The target is a putative DNA-binding protein from Shewanella: MKITQVSATLMAALFSLSVYAGEVSSQSKAPHKKVNINQVQQLNVNINTSSIEQLVLLKGIGESKAKAIVEYRESNGKFMAIGDLSKVKGIGAKLVDKNRLFLSL

The starting nanobody, numbered sequentially along its chain: ELQLVESGGGLVQAGGSLTVSCAASGFTISSYLMHWSRQAPGKERELVATIDDDGSIFYADTVKGRFTISRDNAKNTLYLQMNSLKPEDTAMYYCARVVYDETMLLYWGQGTQVTVSG

Modelled complex:
């Protein structure tokens, strides 16, 4: 029937009037900011599928660690738990914990 | 009230140089991970460069060696110096701020158009 409700992948930013977000902003409507920012996007980084460009946005994860994450999952298969990210060279449990709220599988 | 205003875009010949700027207000840019992203016609937005609060920098492979990200903390302004420009650098360039709160949020401005002819 209508596509109107389905989708929203890039939220809104997506909110930019248009159609949807990556994570449904089902929690609430788009942020009701009165800012002059043209776009606000909630991000969540999937450690199994995200690109290096997405991984470097995590706290304390630069190019070297982002490449190590990708190399690890290509060589060893998908991560089965967020905590398994600490198996990557240069990434310890403390760094994983700093980012835990922003990670997904 | 956050504000990110990009400027400095324009038309430039291939091989040329251009600097785009992002003036920020409502927050201190040196306290956050800031980045430039770009979106070419018909393509997904892609990361160009980041600069973190500790000064660590990342460049996408497509711009490494040609682009330089920097900031002027006194002017609260982020810069992207683009050298050796190619037609494939043609895009809308966005400055953005990452916030680590209960969720990870990305804020970005309206963009400035860079067009490389040649």
């Amino acid at each position: 029937m209508k596509i109107t409700q389905v989708s929203a992948t890039l939220m809104a930013a997506l909110f930019s009037l248009s159609v949807y977000a990556g994570e449904v902003s089902s929690q609430s409507k788009a942020p009701h900011k009165k800012v002059n920012i043209n776009q606000v996007q909630q991000l969540n980084v999937n450690i199994n599928t995200s690109s290096i460009e997405q991984l470097v946005l995590l706290k304390g994860i630069g190019e070297s660690k982002a490449k190590a994450i990708v190399e690890y999952r290509e060589s060893n298969g998908k991560f089965m738990a967020i905590g398994d990210l600490s198996k990557v060279k240069g990434i310890g449990a403390k760094l994983v914990d700093k980012n835990r709220l922003f990670l997904s599988l | 009230e956050l504000q990110l205003v990009e400027s400095g875009g324009g038309l430039v010949q291939a091989g040329g140089s251009l600097t785009v700027s992002c003036a920020a207000s409502g927050f201190t840019i040196s306290s956050y991970l800031m980045h430039w992203s770009r979106q070419a016609p018909g393509k997904e937005r892609e990361l160009v460069a980041t600069i973190d609060d500790d000064g660590s920098i990342f460049y996408a492979d497509t711009v490494k060696g040609r682009f330089t990200i920097s900031r002027d903390n006194a002017k609260n302004t982020l810069y992207l110096q683009m050298n050796s420009l190619k037609p494939e650098d043609t895009a809308m360039y966005y400055c953005a701020r990452v916030v680590y709160d209960e969720t990870m949020l990305l804020y970005w401005g309206q963009g400035t158009q860079v067009t490389v002819s040649g």

All structures and binding effects here are computed; none is measured.

## Trial 1

The binder's Thr103, in CDR3, rests against target Gln42. Does Thr103→Lys improve complementarity with the target?

Result: Yes, predicted binding improves greatly, and this variant becomes the incumbent. Lys103 still meets target Gln42, but the binder shifts, bringing its Met104 against target Leu58 and its Trp108 against target Val40. That extra nonpolar packing may explain the gain.

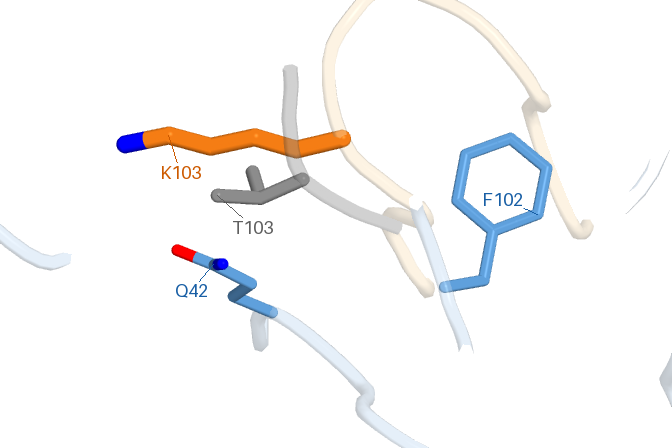
Thr103→Lys, with the old side chain gray, the new one orange, and target Gln42 and Phe102 blue. Here and below, any dashes link polar atoms that lie close in one sampled model; only those that persist from model to model count as bonds in the text.

## Trial 2

CDR3's Met104 nestles among target Leu43, Leu57, Leu58 and Phe102. Can Met104→Phe out-bind the incumbent?

Result: No, it is predicted to fall far short. Phenylalanine keeps the same partners, so contacts alone do not explain this. A rigid ring may fit less comfortably than flexible methionine.

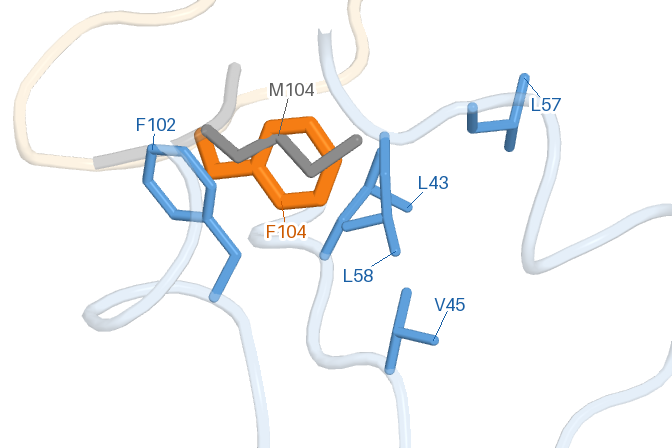
Met104→Phe beside target Leu43, Leu57, Leu58 and Phe102.

## Trial 3

CDR2's Thr50 grazes target Val56 and Leu57. CDR3's Tyr100 lies against target Leu57, Leu58, Lys59 and Phe102, hydrogen-bonding to the Leu57 backbone. Does Thr50→Ile/Tyr100→Glu disrupt association?

Result: Yes, modelled association is severely disrupted. No reliable bound arrangement emerges. Placing a charge on a largely nonpolar patch is a plausible cause, though neither substitution is isolated.

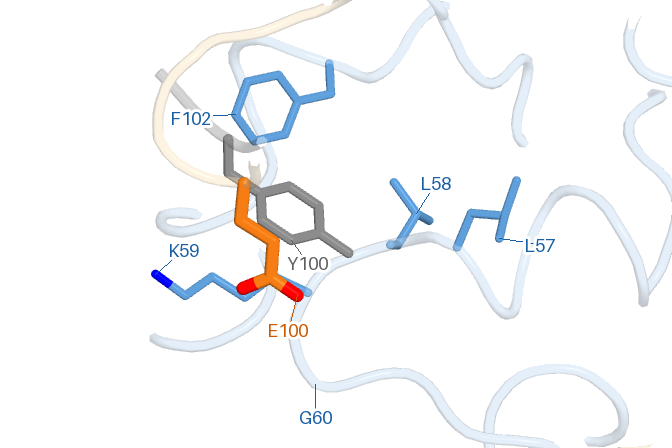
Tyr100→Glu, overlaid on the incumbent's pose, near target Leu57, Lys59 and Phe102.

## Trial 4

The binder's Tyr100 spans target Leu57 to Lys59 and Phe102. Does predicted binding rise after Tyr100→Leu?

Result: No, it falls sharply. The binder cannot be placed with confidence. Hydrophobicity alone seems insufficient, since leucine lacks both tyrosine's broad ring and its hydroxyl.

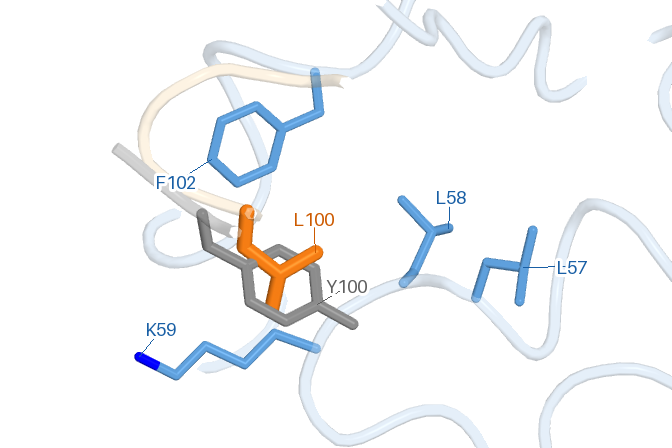
Tyr100→Leu, overlaid on the incumbent's pose, near target Leu57, Leu58, Lys59 and Phe102.

## Trial 5

CDR1's His35 only brushes target Leu57, as CDR3's Asp101 does target Phe102. Does His35→Met/Asp101→Gly improve complementarity?

Result: Yes, predicted binding improves, and both substitutions are kept. Met35 now presses against target Leu57, while Gly101 stays marginal. The binder's Trp108 also trades a hydrogen bond to target Gln39 for one to Gln41 and loses some packing. Nonpolar methionine plausibly suits the leucine, but this trial cannot apportion credit.

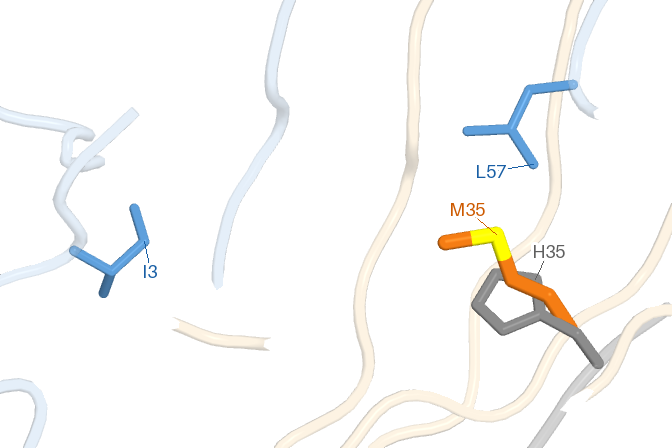
His35→Met beside target Ile3 and Leu57.

## Trial 6

CDR2's Asp52 skims target Gly60, and the binder's Met104 sits among target Leu43, Leu57, Leu58 and Phe102. Can Asp52→Leu/Met104→Phe out-bind the incumbent?

Result: No, it falls far short in the prediction. Leu52 finds no lasting partner, Phe104 keeps methionine's neighbours, and the binder shifts, its Met35 leaving target Leu57. Phenylalanine's earlier failure suggests it could account for the loss.

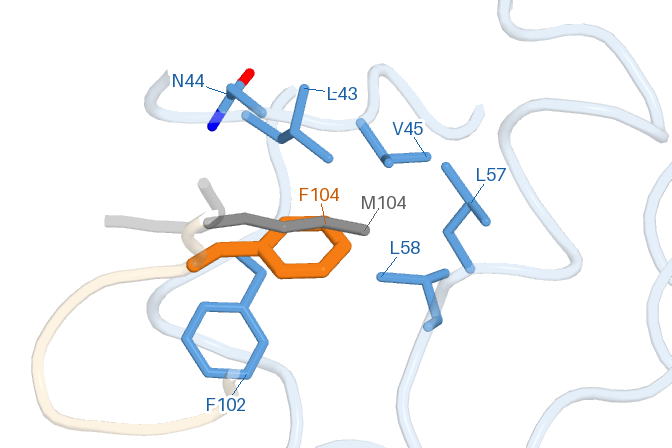
Met104→Phe among target Leu43, Val45, Leu57, Leu58 and Phe102.

## Trial 7

The binder's Gly101 lies just within reach of target Leu101 and Phe102. Does Gly101→Pro disrupt association?

Result: Yes, predicted association is badly disrupted. There is no dependable model of the complex. Proline restricts the backbone and may distort CDR3 right beside Tyr100.

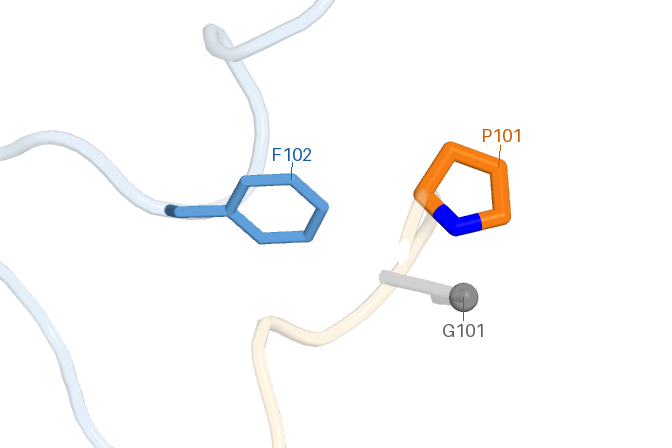
Gly101→Pro, overlaid on the incumbent's pose, near target Phe102.

## Trial 8

Besides its nonpolar packing, the binder's Met104 pairs backbone to backbone with target Leu43. Does predicted binding rise after Met104→Tyr?

Result: No, it falls steeply. Tyr104 touches target Leu43 and Phe102 but loses Leu57, Leu58 and the backbone bond. The binder's Leu106 also loses its backbone bond to target Gln41, suggesting that the bulky ring pries CDR3 away.

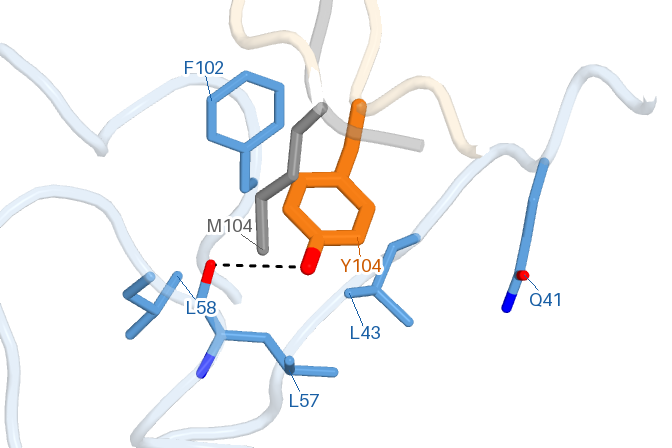
Met104→Tyr beside target Gln41, Leu43, Leu57, Leu58 and Phe102.

## Trial 9

CDR2's Phe58 covers the target's helical residues Ile52, Glu53, Val56 and Glu63, while CDR3's Leu105 contacts target Val40 and Gln42. Does Phe58→Asn/Leu105→Thr improve complementarity?

Result: No, predicted binding worsens. Asn58 meets target Gly62 and hydrogen-bonds to the Glu63 backbone, and Thr105 hardly reaches the target strand. The new bond probably cannot repay the packing lost across both sites.

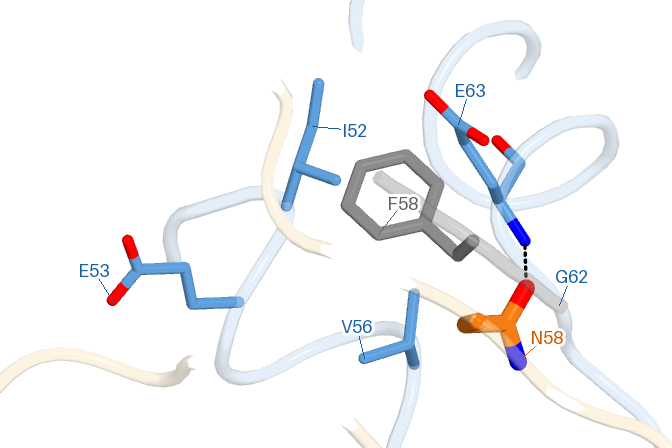
Phe58→Asn beside target Ile52, Glu53, Val56, Gly62 and Glu63.

## Trial 10

The binder's Tyr100 hydrogen-bonds to the backbone of target Leu57, and its Gly101 grazes target Leu101 and Phe102. Can Tyr100→Phe/Gly101→Arg out-bind the incumbent?

Result: No, it is computed to fall far short. Phe100 retains target Leu58, Lys59 and Phe102 but neither bonds to nor packs against Leu57. Arg101 remains peripheral. The missing hydroxyl is a likely cause, though arginine may contribute.

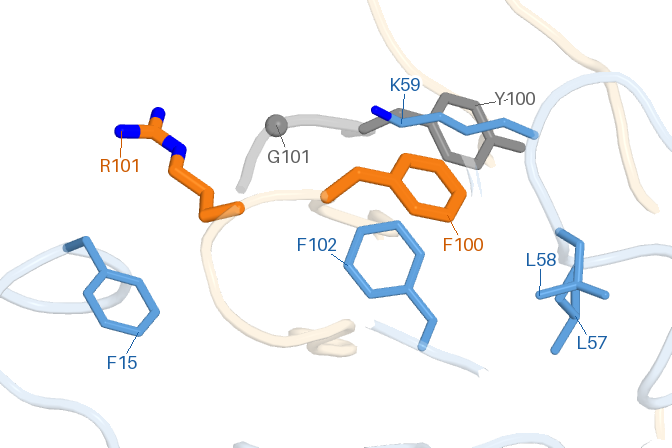
Tyr100→Phe/Gly101→Arg near target Leu57, Leu58, Lys59 and Phe102.

## Trial 11

The binder's Lys103 leans on target Gln42. Does Lys103→Arg disrupt association?

Result: No, predicted association is essentially unaffected, and lysine stays. Arginine keeps that contact as the binder shifts, and framework Gln110 gains a hydrogen bond to target Asn38. Either long, positive side chain appears to serve.

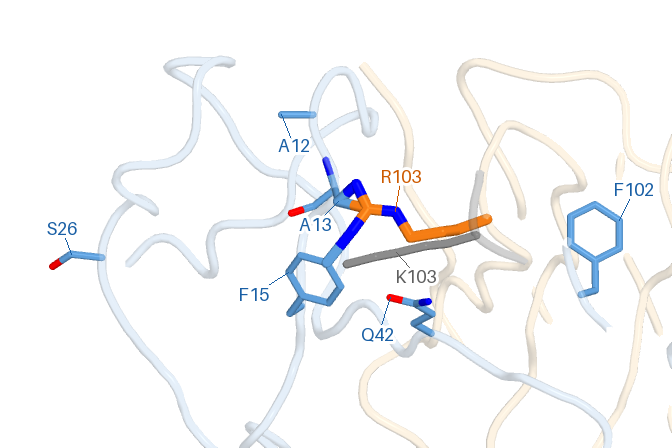
Lys103→Arg near target Phe15, Gln42 and Phe102.

## Trial 12

CDR3's Tyr107 lies over target Ile37 and Val40. Does predicted binding rise after Tyr107→Phe?

Result: No, it stays about flat, and tyrosine remains. Phenylalanine holds both contacts, so the hydroxyl seems dispensable against these nonpolar partners.

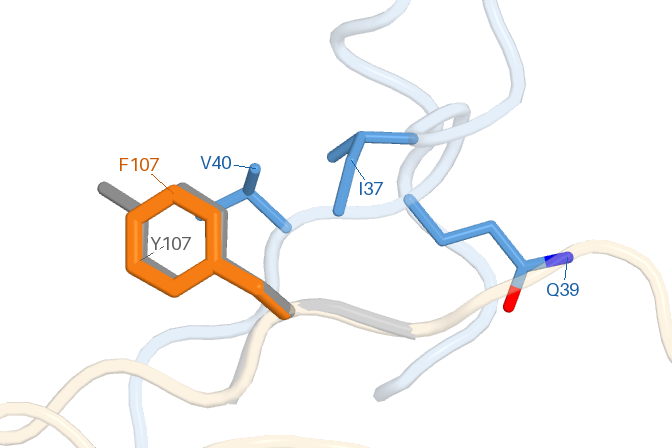
Tyr107→Phe, with the incumbent overlaid on the new pose, near target Ile37, Gln39 and Val40.

## Trial 13

The binder's Gly101 makes only glancing contact with target Leu101 and Phe102. Does the reversion Gly101→Asp improve complementarity?

Result: No, predicted binding is about unchanged, and glycine stays. Aspartate is equally marginal, although the binder shifts. This points to Met35 as the main source of the gain in trial 5.

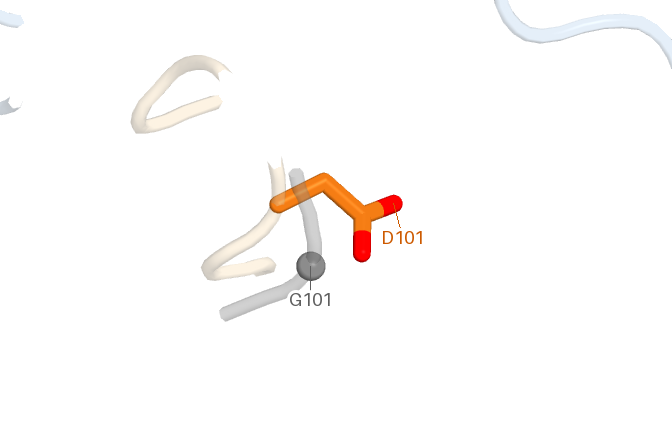
Gly101→Asp, with no target residue near enough to draw.

## Trial 14

The binder's Tyr100 contacts target Leu57 to Lys59 and Phe102, and its Tyr107 contacts target Ile37 and Val40. Can Tyr100→Glu/Tyr107→Lys out-bind the incumbent?

Result: No, its predicted binding falls far short. No trustworthy placement is found, leaving the new contacts unknown. Both substitutions replace rings with charges, which probably suit these mostly nonpolar surfaces poorly.

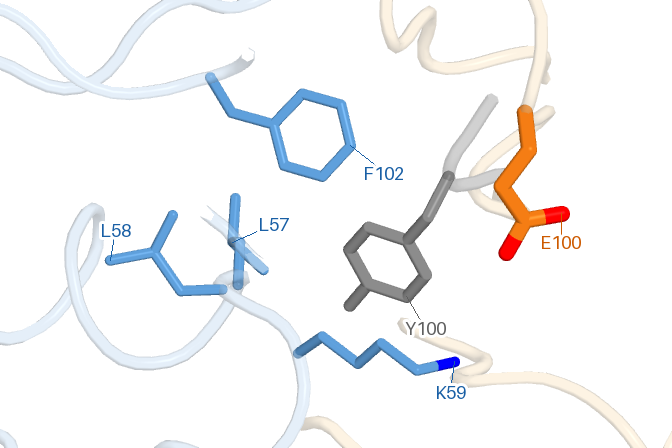
Tyr100→Glu, overlaid on the incumbent's pose, near target Leu57, Leu58, Lys59 and Phe102.

## Trial 15

CDR1's Leu33 touches target Leu57, and the binder's Phe58 spans target Ile52, Glu53, Val56 and Glu63. Does Leu33→Ile/Phe58→Leu disrupt association?

Result: Yes, modelled association is strongly disrupted. Ile33 keeps its partner, but Leu58 retains only target Glu63, which loses its salt bridge to the binder's Lys64. Reduced coverage at position 58 is the likelier cause, though it is not isolated.

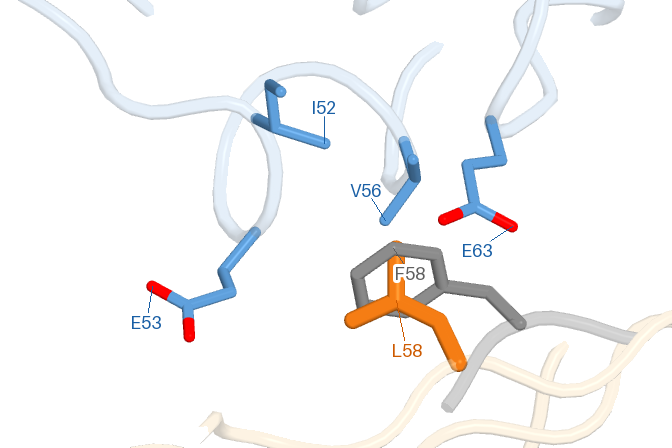
Phe58→Leu beside target Ile52, Glu53, Val56 and Glu63.

## Trial 16

The binder's Tyr100 engages target Leu57 to Lys59 and Phe102, while its Leu105 rests on target Val40 and Gln42. Does predicted binding rise after Tyr100→Met/Leu105→Gly?

Result: No, it falls heavily. Met100 keeps only target Lys59 and Phe102, Gly105 scarcely meets the strand, and the shifted binder's Met35 loses target Leu57. Thinner packing and the missing tyrosine hydrogen bond may both matter.

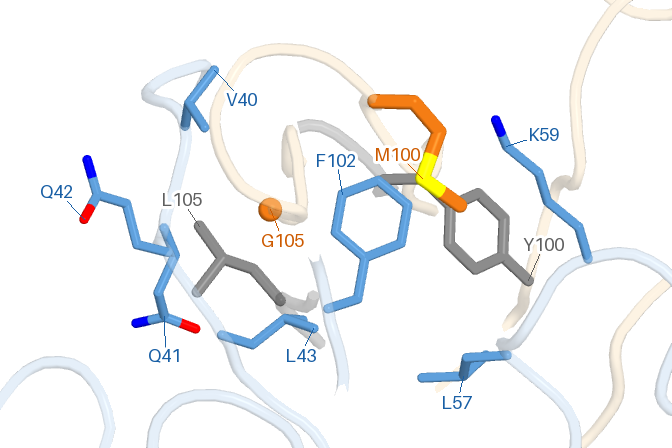
Tyr100→Met/Leu105→Gly near target Val40, Gln42, Leu57, Lys59 and Phe102.

## Trial 17

CDR3's Leu106 pairs its backbone with target Gln41 and sits against Gln41 and Leu43. Does Leu106→Ile improve complementarity?

Result: Yes, predicted binding improves, and isoleucine is kept. Its contacts are unchanged and do not explain the gain. Branching next to the backbone favors extended conformations, which may steady the pairing with the target strand.

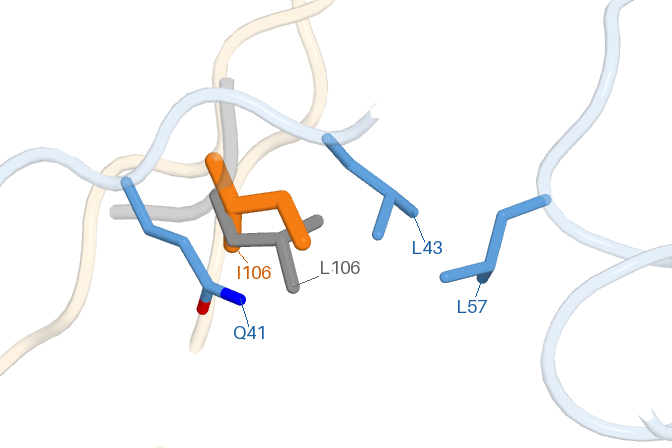
Leu106→Ile beside target Gln41, Leu43 and Leu57.

## What does this target want from a binder?

The best design carries Thr103→Lys/His35→Met/Asp101→Gly/Leu106→Ile and is predicted to bind far better than the start, with a confidently modelled interface.

Its sequence: ELQLVESGGGLVQAGGSLTVSCAASGFTISSYLMMWSRQAPGKERELVATIDDDGSIFYADTVKGRFTISRDNAKNTLYLQMNSLKPEDTAMYYCARVVYGEKMLIYWGQGTQVTVSG

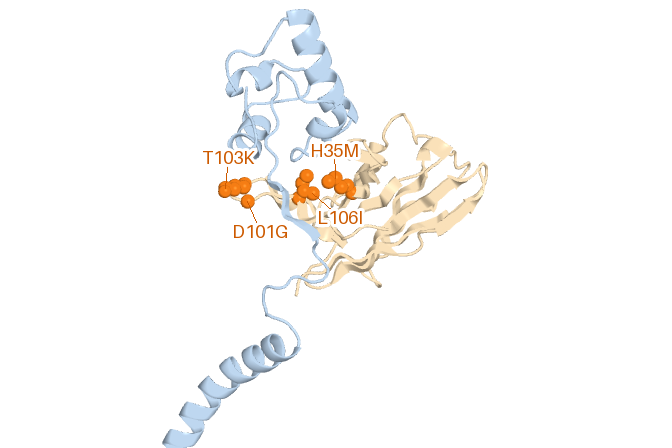
The whole complex, with the target pale blue, the binder pale orange, and side chains that differ from the start as orange spheres.

The predictions favor a binder whose backbone, at positions 104, 106 and 108, pairs with the target's Asn38 to Leu43 stretch, while its side chains cover the nonpolar patch around target Leu57 and Phe102. On that patch they prefer tyrosine at binder position 100, apparently for both ring and hydroxyl, and flexible methionines at 104 and 35.

Along the strand, they favor isoleucine at binder position 106, lysine or arginine at 103, and tyrosine or phenylalanine at 107. The binder's Phe58 and Leu105 also look worth keeping, though that evidence comes from paired substitutions. Its position 101 accepts glycine or aspartate.

The predictions argue against aromatic rings at binder position 104, proline at 101, smaller side chains at 58 or 105, and every replacement tried for Tyr100.